The target was an ATP-hydrolyzing DNA topoisomerase from Bradyrhizobium, possibly a single domain of it: MIAVMDHMALDGIDVVQRRPGMYVGDTTDGTGLHRMIEVLVDNAVEEALAGFCDRLDIVLNAGGSVTVRDNGRGIPTEIHPSEGIPAVELVMTRLSYAFGQPSWLFVVNALSEWLQLRVWRNGQEHGMRFRRGRSEAPLSIVGEAEIVDGTPRRGTEITFCPNPEVFSNVVFDLARIEHHLRKLPVFKAGVTVMLSDRRDGGNNEITLRIRAPGL

The starting design was a 65-residue minibinder: MTKKQKKQKKELRKQFKKLIKDPKATFGDLYEVYSESKSEFMLNGGDSRDMMKIFFKYFLKMAKR

Modelled complex:
């Protein structure tokens, strides 16, 4: 397990908020905005390539938020032995502290107006909500995970609303997201990728099953 | 480790060396290259922790420039 040595200079919510462009790129031309979704998708792709996930959903919600959901193992909710808090709280607030795997999830959290986390793991649904990278309360058990095909539901769901003080334009481009998803390596692993646009209040829901380019 | 996996690691280091020389390159640029390379490496049976170690090496180098 490898930790980032200079935590105070490079790690944490405040560092990202001071220099957003260093973490997501240009915050004025859509690059940084769309990087927020791409980061969440990349997390699910890793789970899929490891063989634990066969479904990825991306939903553009009314009100300007985006949901990314997978059916993988769920981000670990167990108490980190040396930090004394659930591992997922560390994942959402630091560059990959005690587990060594770098993740930009804390970047998405830092640059979101709000972020809602749901994790189904070990038969339980866990929840946590952040405002501009700061938790409103510790991770909690919401209830039992629902049963899906005879087994408890599992996975991770993140819903975020980008911070309009960071991004000069917070409108997501559906075609841009679709283009990125078509390039994902998960299709070789048999993963179903669904993109839904529900921004028009549910009256004109668009749902696309994304396929790799070609015949 | 296979020849293809060795080539993938060497190519990642090459891309990172180019990025740290570009004064406009960002941590986000490193992470994007890392994430894509990691996915391709795993598809070839590689251990993603190998790519993680390369990422942290160059992440720290970029931070010090």
């Amino acid at each position: 397990m490898i930790a980032v040595m200079d935590h105070m200079a490079l790690d944490g919510i405040d560092v990202v908020q001071r220099r957003p462009g260093m973490y997501v790129g240009d915050t004025t031309d859509g690059t940084g905005l769309h990087r927020m979704i791409e980061v969440l998708v990349d997390n699910a792709v890793e789970e899929a390539l490891a063989g634990f996930c066969d479904r990825l959903d991306i939903v553009l919600n009314a009100g300007g938020s985006v949901t990314v959901r997978d059916n993988g193992r769920g981000i670990p909710t167990e108490i980190h032995p040396s930090e004394g808090i659930p591992a997922v709280e560390l994942v959402m607030t630091r560059l990959s502290y005690a587990f060594g795997q770098p993740s930009w999830l804390f970047v998405v959290n830092a640059l979101s107006e709000w972020l809602q986390l749901r994790v189904w793991r070990n038969g339980q649904e866990h929840g946590m909500r952040f405002r501009r990278g700061r938790s409103e309360a510790p991770l909690s058990i919401v209830g039992e995970a629902e049963i899906v095909d005879g087994t408890p539901r599992r996975g991770t769901e993140i819903t975020f609303c980008p911070n309009p003080e960071v991004f000069s334009n917070v409108v997501f481009d559906l075609a841009r997201i679709e283009h990125h998803l078509r390039k994902l390596p998960v299709f070789k692993a048999g993963v179903t990728v669904m993109l839904s646009d529900r921004r028009d209040g549910g009256n004109n829901e668009i749902t696309l099953r994304i396929r790799a380019p070609g015949l | 480790m296979t020849k293809k996996q060795k080539k993938q690691k060497k190519e990642l280091r090459k891309q990172f060396k180019k990025l740290i020389k570009d004064p406009k390159a960002t941590f986000g640029d490193l992470y994007e290259v890392y994430s894509e390379s990691k996915s391709e490496f795993m598809l070839n049976g590689g251990d993603s922790r190998d790519m993680m170690k390369i990422f942290f090496k160059y992440f720290l180098k970029m931070a010090k420039r």

The site combined a hydrophobic patch (target L10, M22, Y23, L95, P102 and W104) with a helix presenting acidic E38, D42 and E46 alongside nonpolar V45 and L49. Every structure and change in binding described here was predicted, not measured. Each mutant was made from the template, meaning the best design so far, and compared with it. Residues belong to the binder unless labelled as the target's.

## Mutant 1

The swaps were Y31→R, K38→P, M42→L and F56→V. Y31 had touched target W104, K38 and M42 the acidic helix, and F56 target L95 and P102. Next to the template, this mutant was predicted to bind far worse. No reliable pose emerged, though proline may have disrupted binder helix 2.

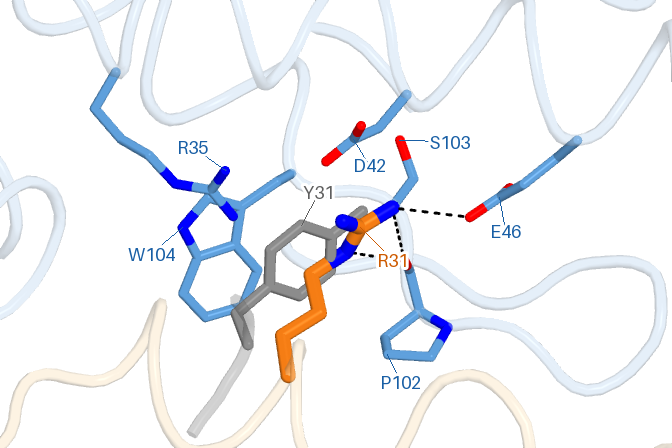
Y31→R near target D42 and W104, with the old side chain gray, the new one orange and target residues blue. Throughout, dashed lines are the polar contacts of just the one model drawn; the description keeps to bonds found in a majority of the models.

## Mutant 2

F27→L, G28→K, F56→I and F59→P changed three phenylalanines on the hydrophobic patch and a glycine whose backbone hydrogen-bonded to target M22. The modelled complex became much less stable. The binder could not be placed with confidence, perhaps reflecting lost aromatic packing and a proline in helix 3.

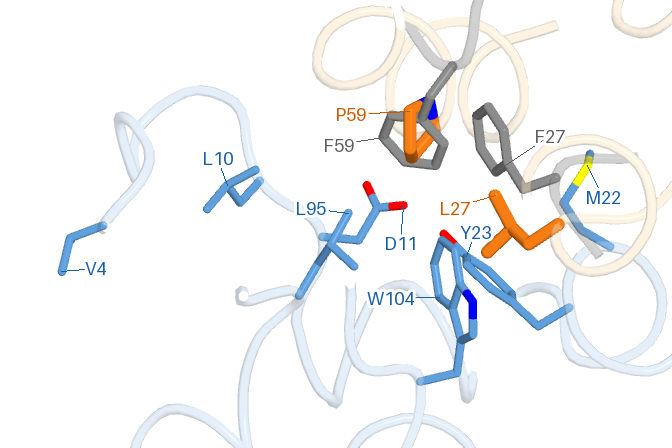
F27→L and F59→P near target L10, Y23 and W104.

## Mutant 3

T26→A and F56→Y replaced residues resting on target M22 and on target L95 and P102, respectively. Predicted binding was severely impaired. No dependable pose was available to explain why.

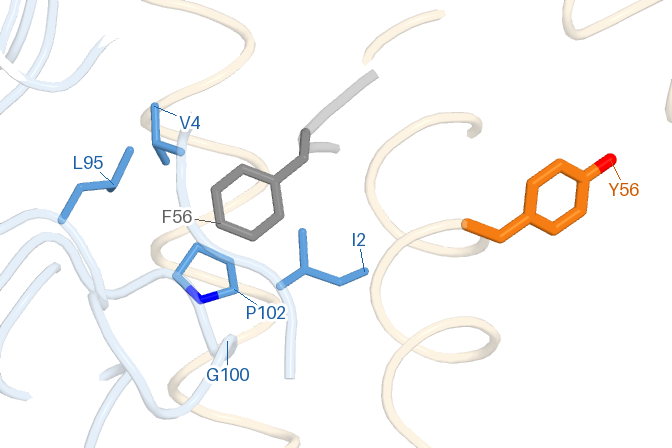
F56→Y, laid onto the template's pose, near target L95 and P102.

## Mutant 4

G28→W and S39→F enlarged two small residues. G28 had offered only its backbone hydrogen bond, while S39 grazed target V45, L49 and P185. Together the swaps favored binding in the prediction, and this mutant became the template. W28 kept the bond and lay against target Y23, R35, V39 and W104; F39 covered target D42, V45, E46, L49 and P185. Both probably filled unused space. Y31 and S48 also gained hydrogen bonds to target D42 and E46, respectively.

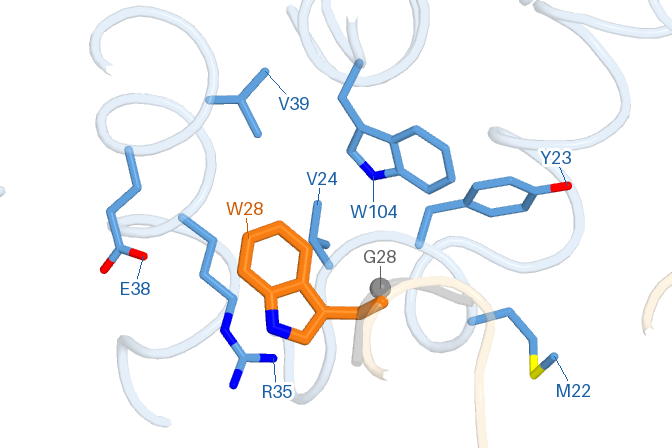
G28→W near target Y23, R35, V39 and W104.

## Mutant 5

W28→D and F39→N exchanged those two broadly packed rings for small polar groups. According to the prediction, the mutant bound worse than the template. D28 formed a salt bridge with target R35 but missed target V39 and W104, and N39 retained only target L49 and P185. Charge pairing apparently could not repay the lost packing.

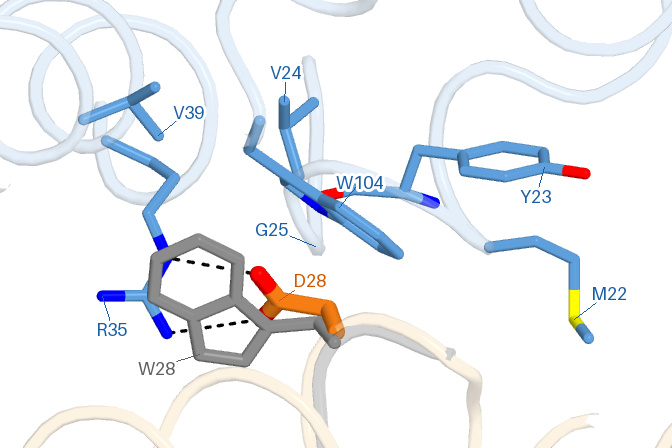
W28→D near target Y23, V24 and R35.

## Mutant 6

The swaps were S35→R, M52→G, F56→M and F59→I. S35 had hydrogen-bonded to target D42, M52 had touched target Y97 and P102, and both phenylalanines had met target L95. Predicted affinity went up, and all four swaps entered the template. R35 formed salt bridges with target E38 and D42, M56 contacted target I2, L95 and P102, and I59 target L10, L95 and W104, while G52 made little contact. Charge matching or a better hydrophobic fit could have been responsible.

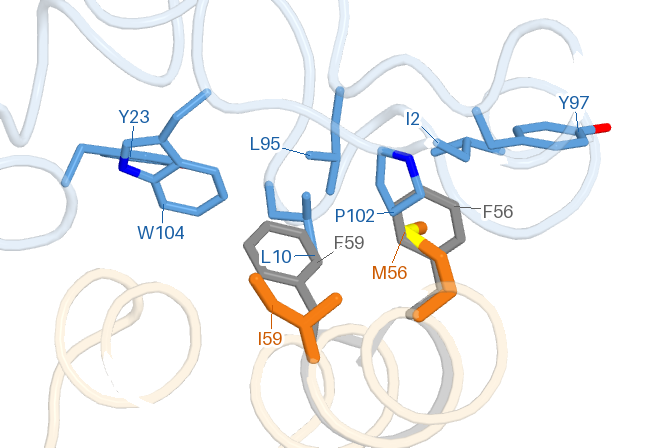
F56→M and F59→I near target I2, L10, L95 and W104.

## Mutant 7

R35→A, K38→T, L43→I and I59→T altered two residues salt-bridged to the acidic helix, a contact with target L49, and the isoleucine on the hydrophobic patch. Compared with the template, predicted binding was weaker. The salt bridges vanished, I43 shifted to target V186, and T59 kept only target L10. Both electrostatic and packing losses plausibly contributed.

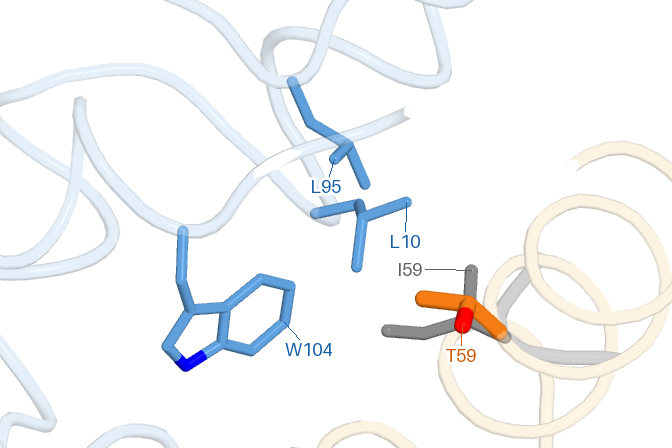
I59→T near target L10, L95 and W104.

## Mutant 8

This mutant carried W28→V, Y34→W, L43→I and R49→W, at positions touching target W104, P102, L49 and G100, respectively. The computed complex was about equally stable, so the template stayed. V28 preserved the backbone bond and met target M22, Y23, V24 and R35, while both new tryptophans lay on target P102. A smaller hydrophobic residue seemed tolerable at 28, although the other swaps may have compensated.

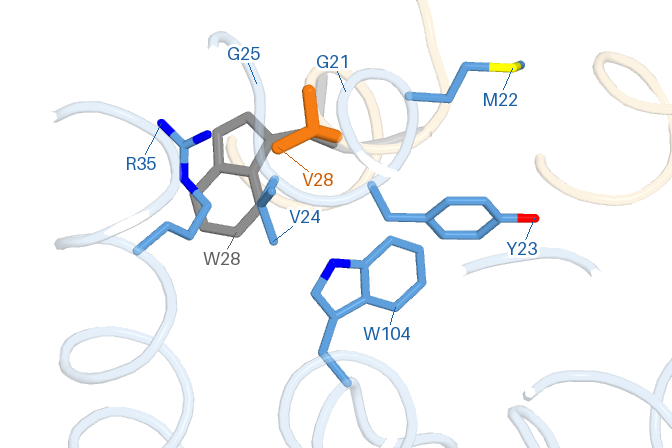
W28→V near target M22, Y23, V24 and R35.

## Mutant 9

M42→H, S48→H, M56→Y and A63→V came together. M42 had covered target E46, L49 and A50, S48 had hydrogen-bonded to target E46 and Q101, and M56 and A63 had sat on the hydrophobic patch. Binding was impaired in the model. Neither histidine held target E46, and Y56 traded target I2 and P102 for target H7 and Y97. New hydrogen bonds apparently did not offset these losses.

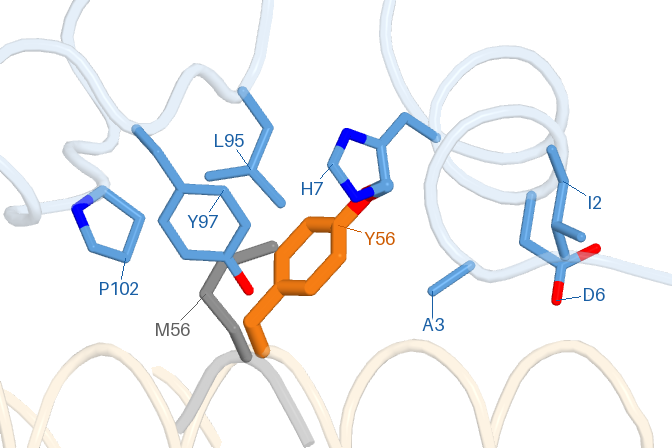
M56→Y near target H7, L95 and Y97.

## Mutant 10

The swaps were Y31→F, Y34→F, R35→A and M56→F. Y31 and R35 had made polar contacts with target D42, Y34 had hydrogen-bonded to the backbone of target P102, and M56 had leaned on that proline. The combination was predicted to disfavor binding. F31 and F34 kept their packing without the hydrogen bonds, A35 formed no salt bridges, and F56 touched only target Y97. Lost polar contacts were one likely cost.

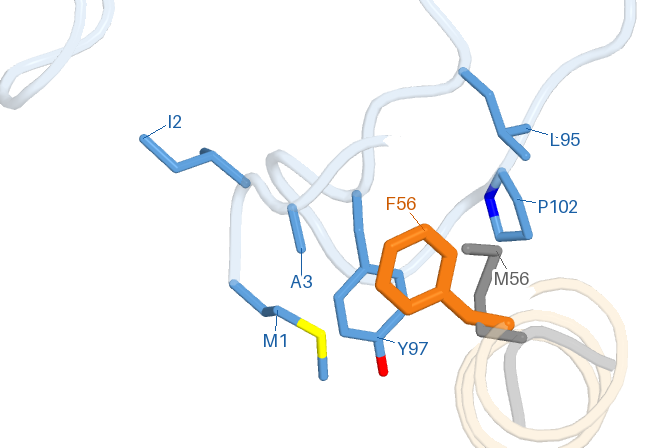
M56→F near target L95, Y97 and P102.

## Mutant 11

R35→F and R49→M removed two arginines, one paired with target E38 and D42, the other against target G100. By the prediction, this mutant bound less well than the template. M49 maintained its contact, while F35 set a nonpolar ring against target D42, probably a poor partner for a carboxylate.

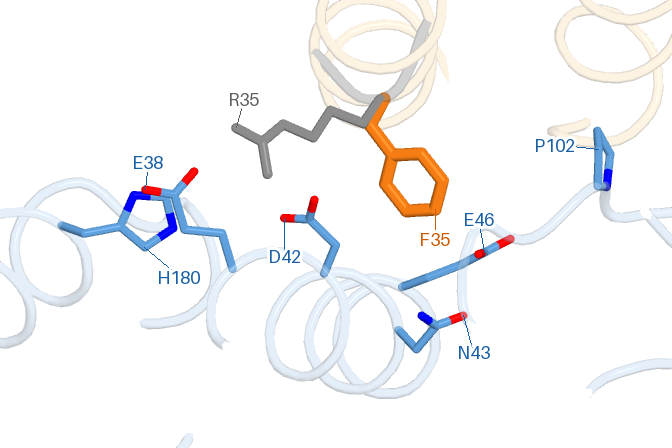
R35→F near target E38 and D42.

## Mutant 12

W28→Q and M42→F replaced the ring beside target V39 and W104 and the methionine across target E46, L49 and A50. Afterward, the modelled complex was far less stable. Q28 hydrogen-bonded to target W104 but left target V39, and F42 reached only target L49. Y31, Y34 and R35 each lost a polar contact, suggesting that the disturbance spread.

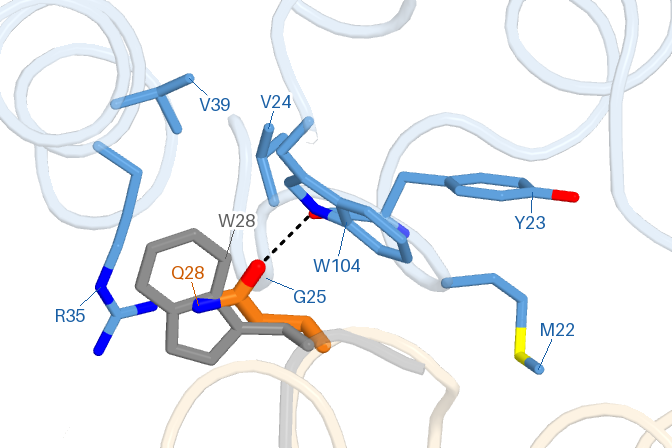
W28→Q near target Y23, V39 and W104.

## Mutant 13

The swaps were Y31→A, K38→M, R49→E and I59→V. Y31 and I59 had both touched target W104, K38 had paired with target E46, and R49 had met target G100. Computed binding was greatly impaired. A31 and V59 hardly reached the target, and M38 could not form the salt bridge. Uncovering target W104 while shedding polar contacts probably explained much of the drop.

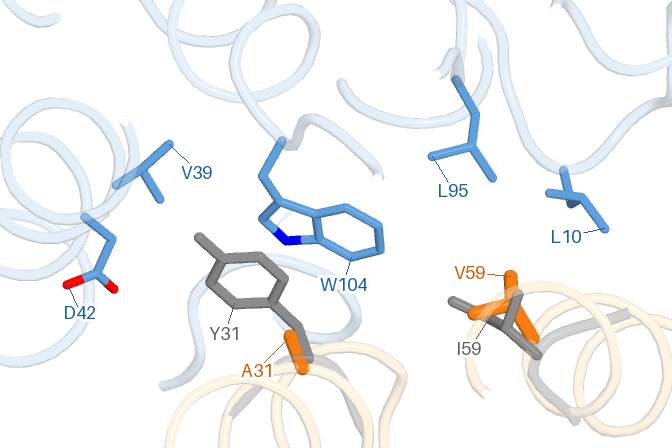
I59→V and Y31→A near target L10, D42, L95 and W104.

## Mutant 14

R35→S and L43→A shortened the partner of target E38 and D42 and a residue touching target L49. Their predicted influence on binding was roughly neutral, leaving the template unchanged. S35 hydrogen-bonded to target D42, and A43 made no lasting contact. This suggested that a polar partner for target D42 sufficed at 35, and that L43 mattered little.

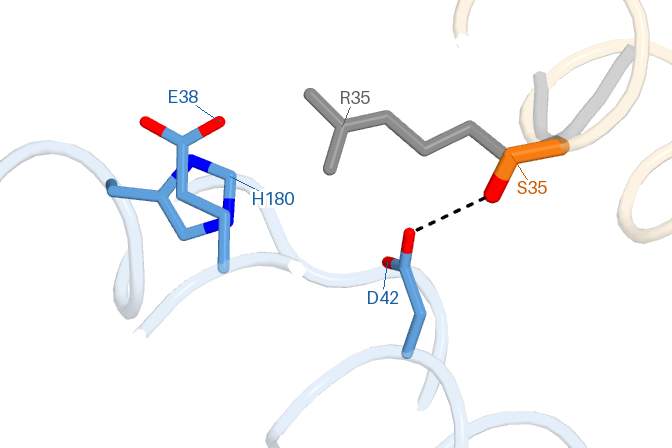
R35→S near target E38 and D42.

## Mutant 15

R49→K and A63→L changed residues touching target G100 and L10, respectively. The mutant was predicted to bind about as well as the template, which was retained. K49 still met target G100, but L63 only skimmed target Y23 and L95, and F27 and I59 lost some packing. The contacts did not explain why this was tolerated.

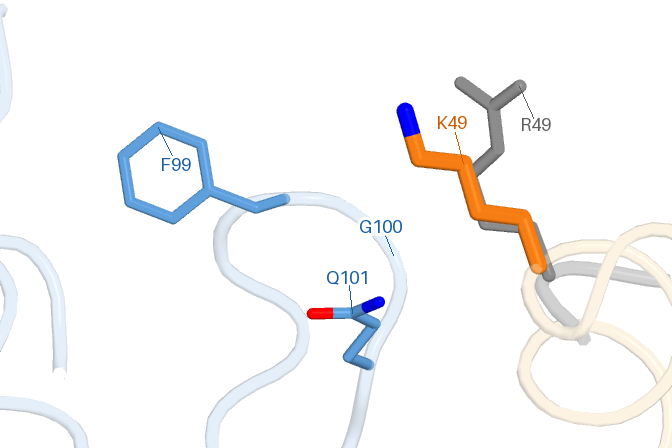
R49→K near target F99, G100 and Q101.

## Mutant 16

Y34→M, K38→A, S48→E and I59→G affected a hydrogen bond to target P102, two polar links to target E46, and packing on the hydrophobic patch. Predicted affinity fell sharply. M34 touched target P102 without the bond, and the other three scarcely made contact. Glycine may also have loosened helix 3.

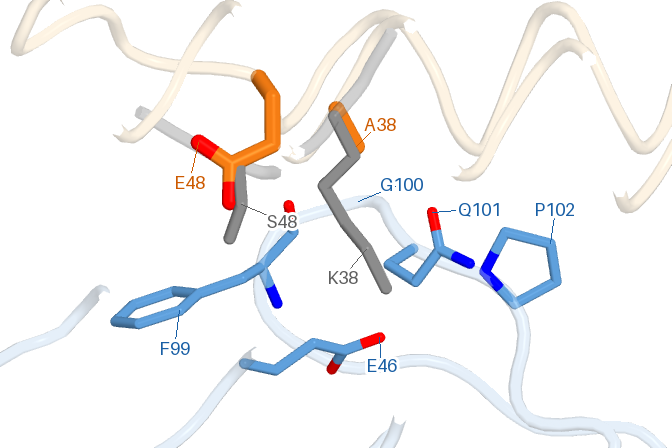
S48→E and K38→A near target E46, G100 and Q101.

## Mutant 17

W28→G, F39→S, M56→F and I59→F restored starting residues at positions spanning the hydrophobic patch and acidic helix. Relative to the template, the mutant was expected to bind worse. Both phenylalanines still packed, but G28 kept only its backbone bond and S39 made glancing contacts, again suggesting that filling these two positions helped.

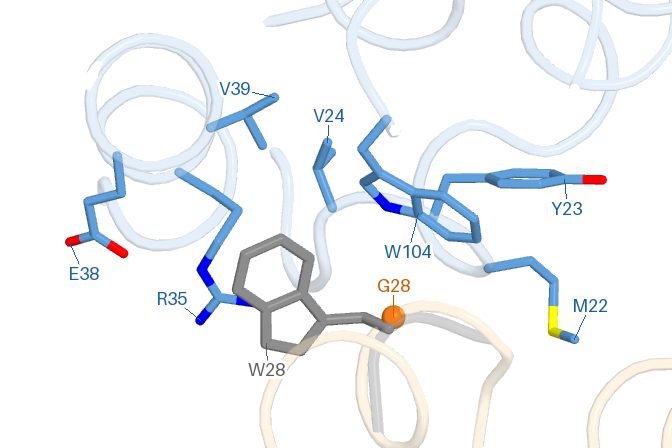
W28→G near target M22, Y23, V39 and W104.

## The design and its target

The best design overall was mutant 6, carrying G28→W, S35→R, S39→F, M52→G, F56→M and F59→I: MTKKQKKQKKELRKQFKKLIKDPKATFWDLYEVYRESKFEFMLNGGDSRDMGKIFMKYILKMAKR

It was predicted to bind far better than the start, with a confidently modelled interface.

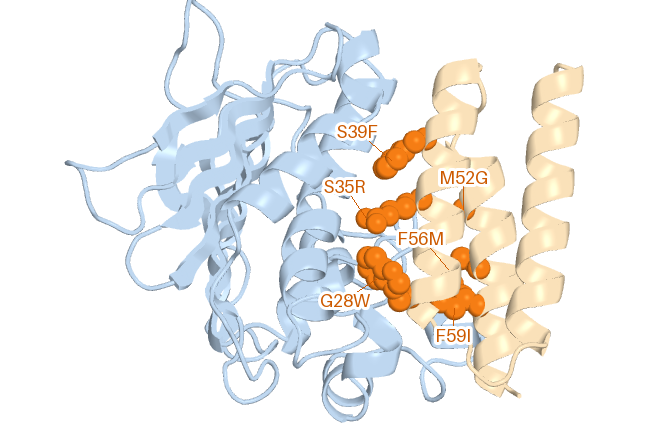
The final complex, with the target pale blue, the binder pale orange and side chains differing from the start as orange spheres.

The predictions favored hydrophobic coverage supported by polar contacts, although grouped swaps left individual contributions uncertain. F27, W28, Y31, F55, M56 and I59 covered the hydrophobic patch, with valine a possible alternative at 28, while F39 and M42 lay along the acidic helix. The favored polar partners were Y31 and arginine or serine at 35 for target D42, K38 and S48 for target E46, and Y34 for the backbone of target P102. Positions 43, 49 and 63 appeared more forgiving.

The predictions disfavored designs with helical prolines, glycine or polar residues at 28, small polar residues at 39, nonpolar residues at 35, rings at 42, tyrosine at 56, or side chains smaller than isoleucine at 59.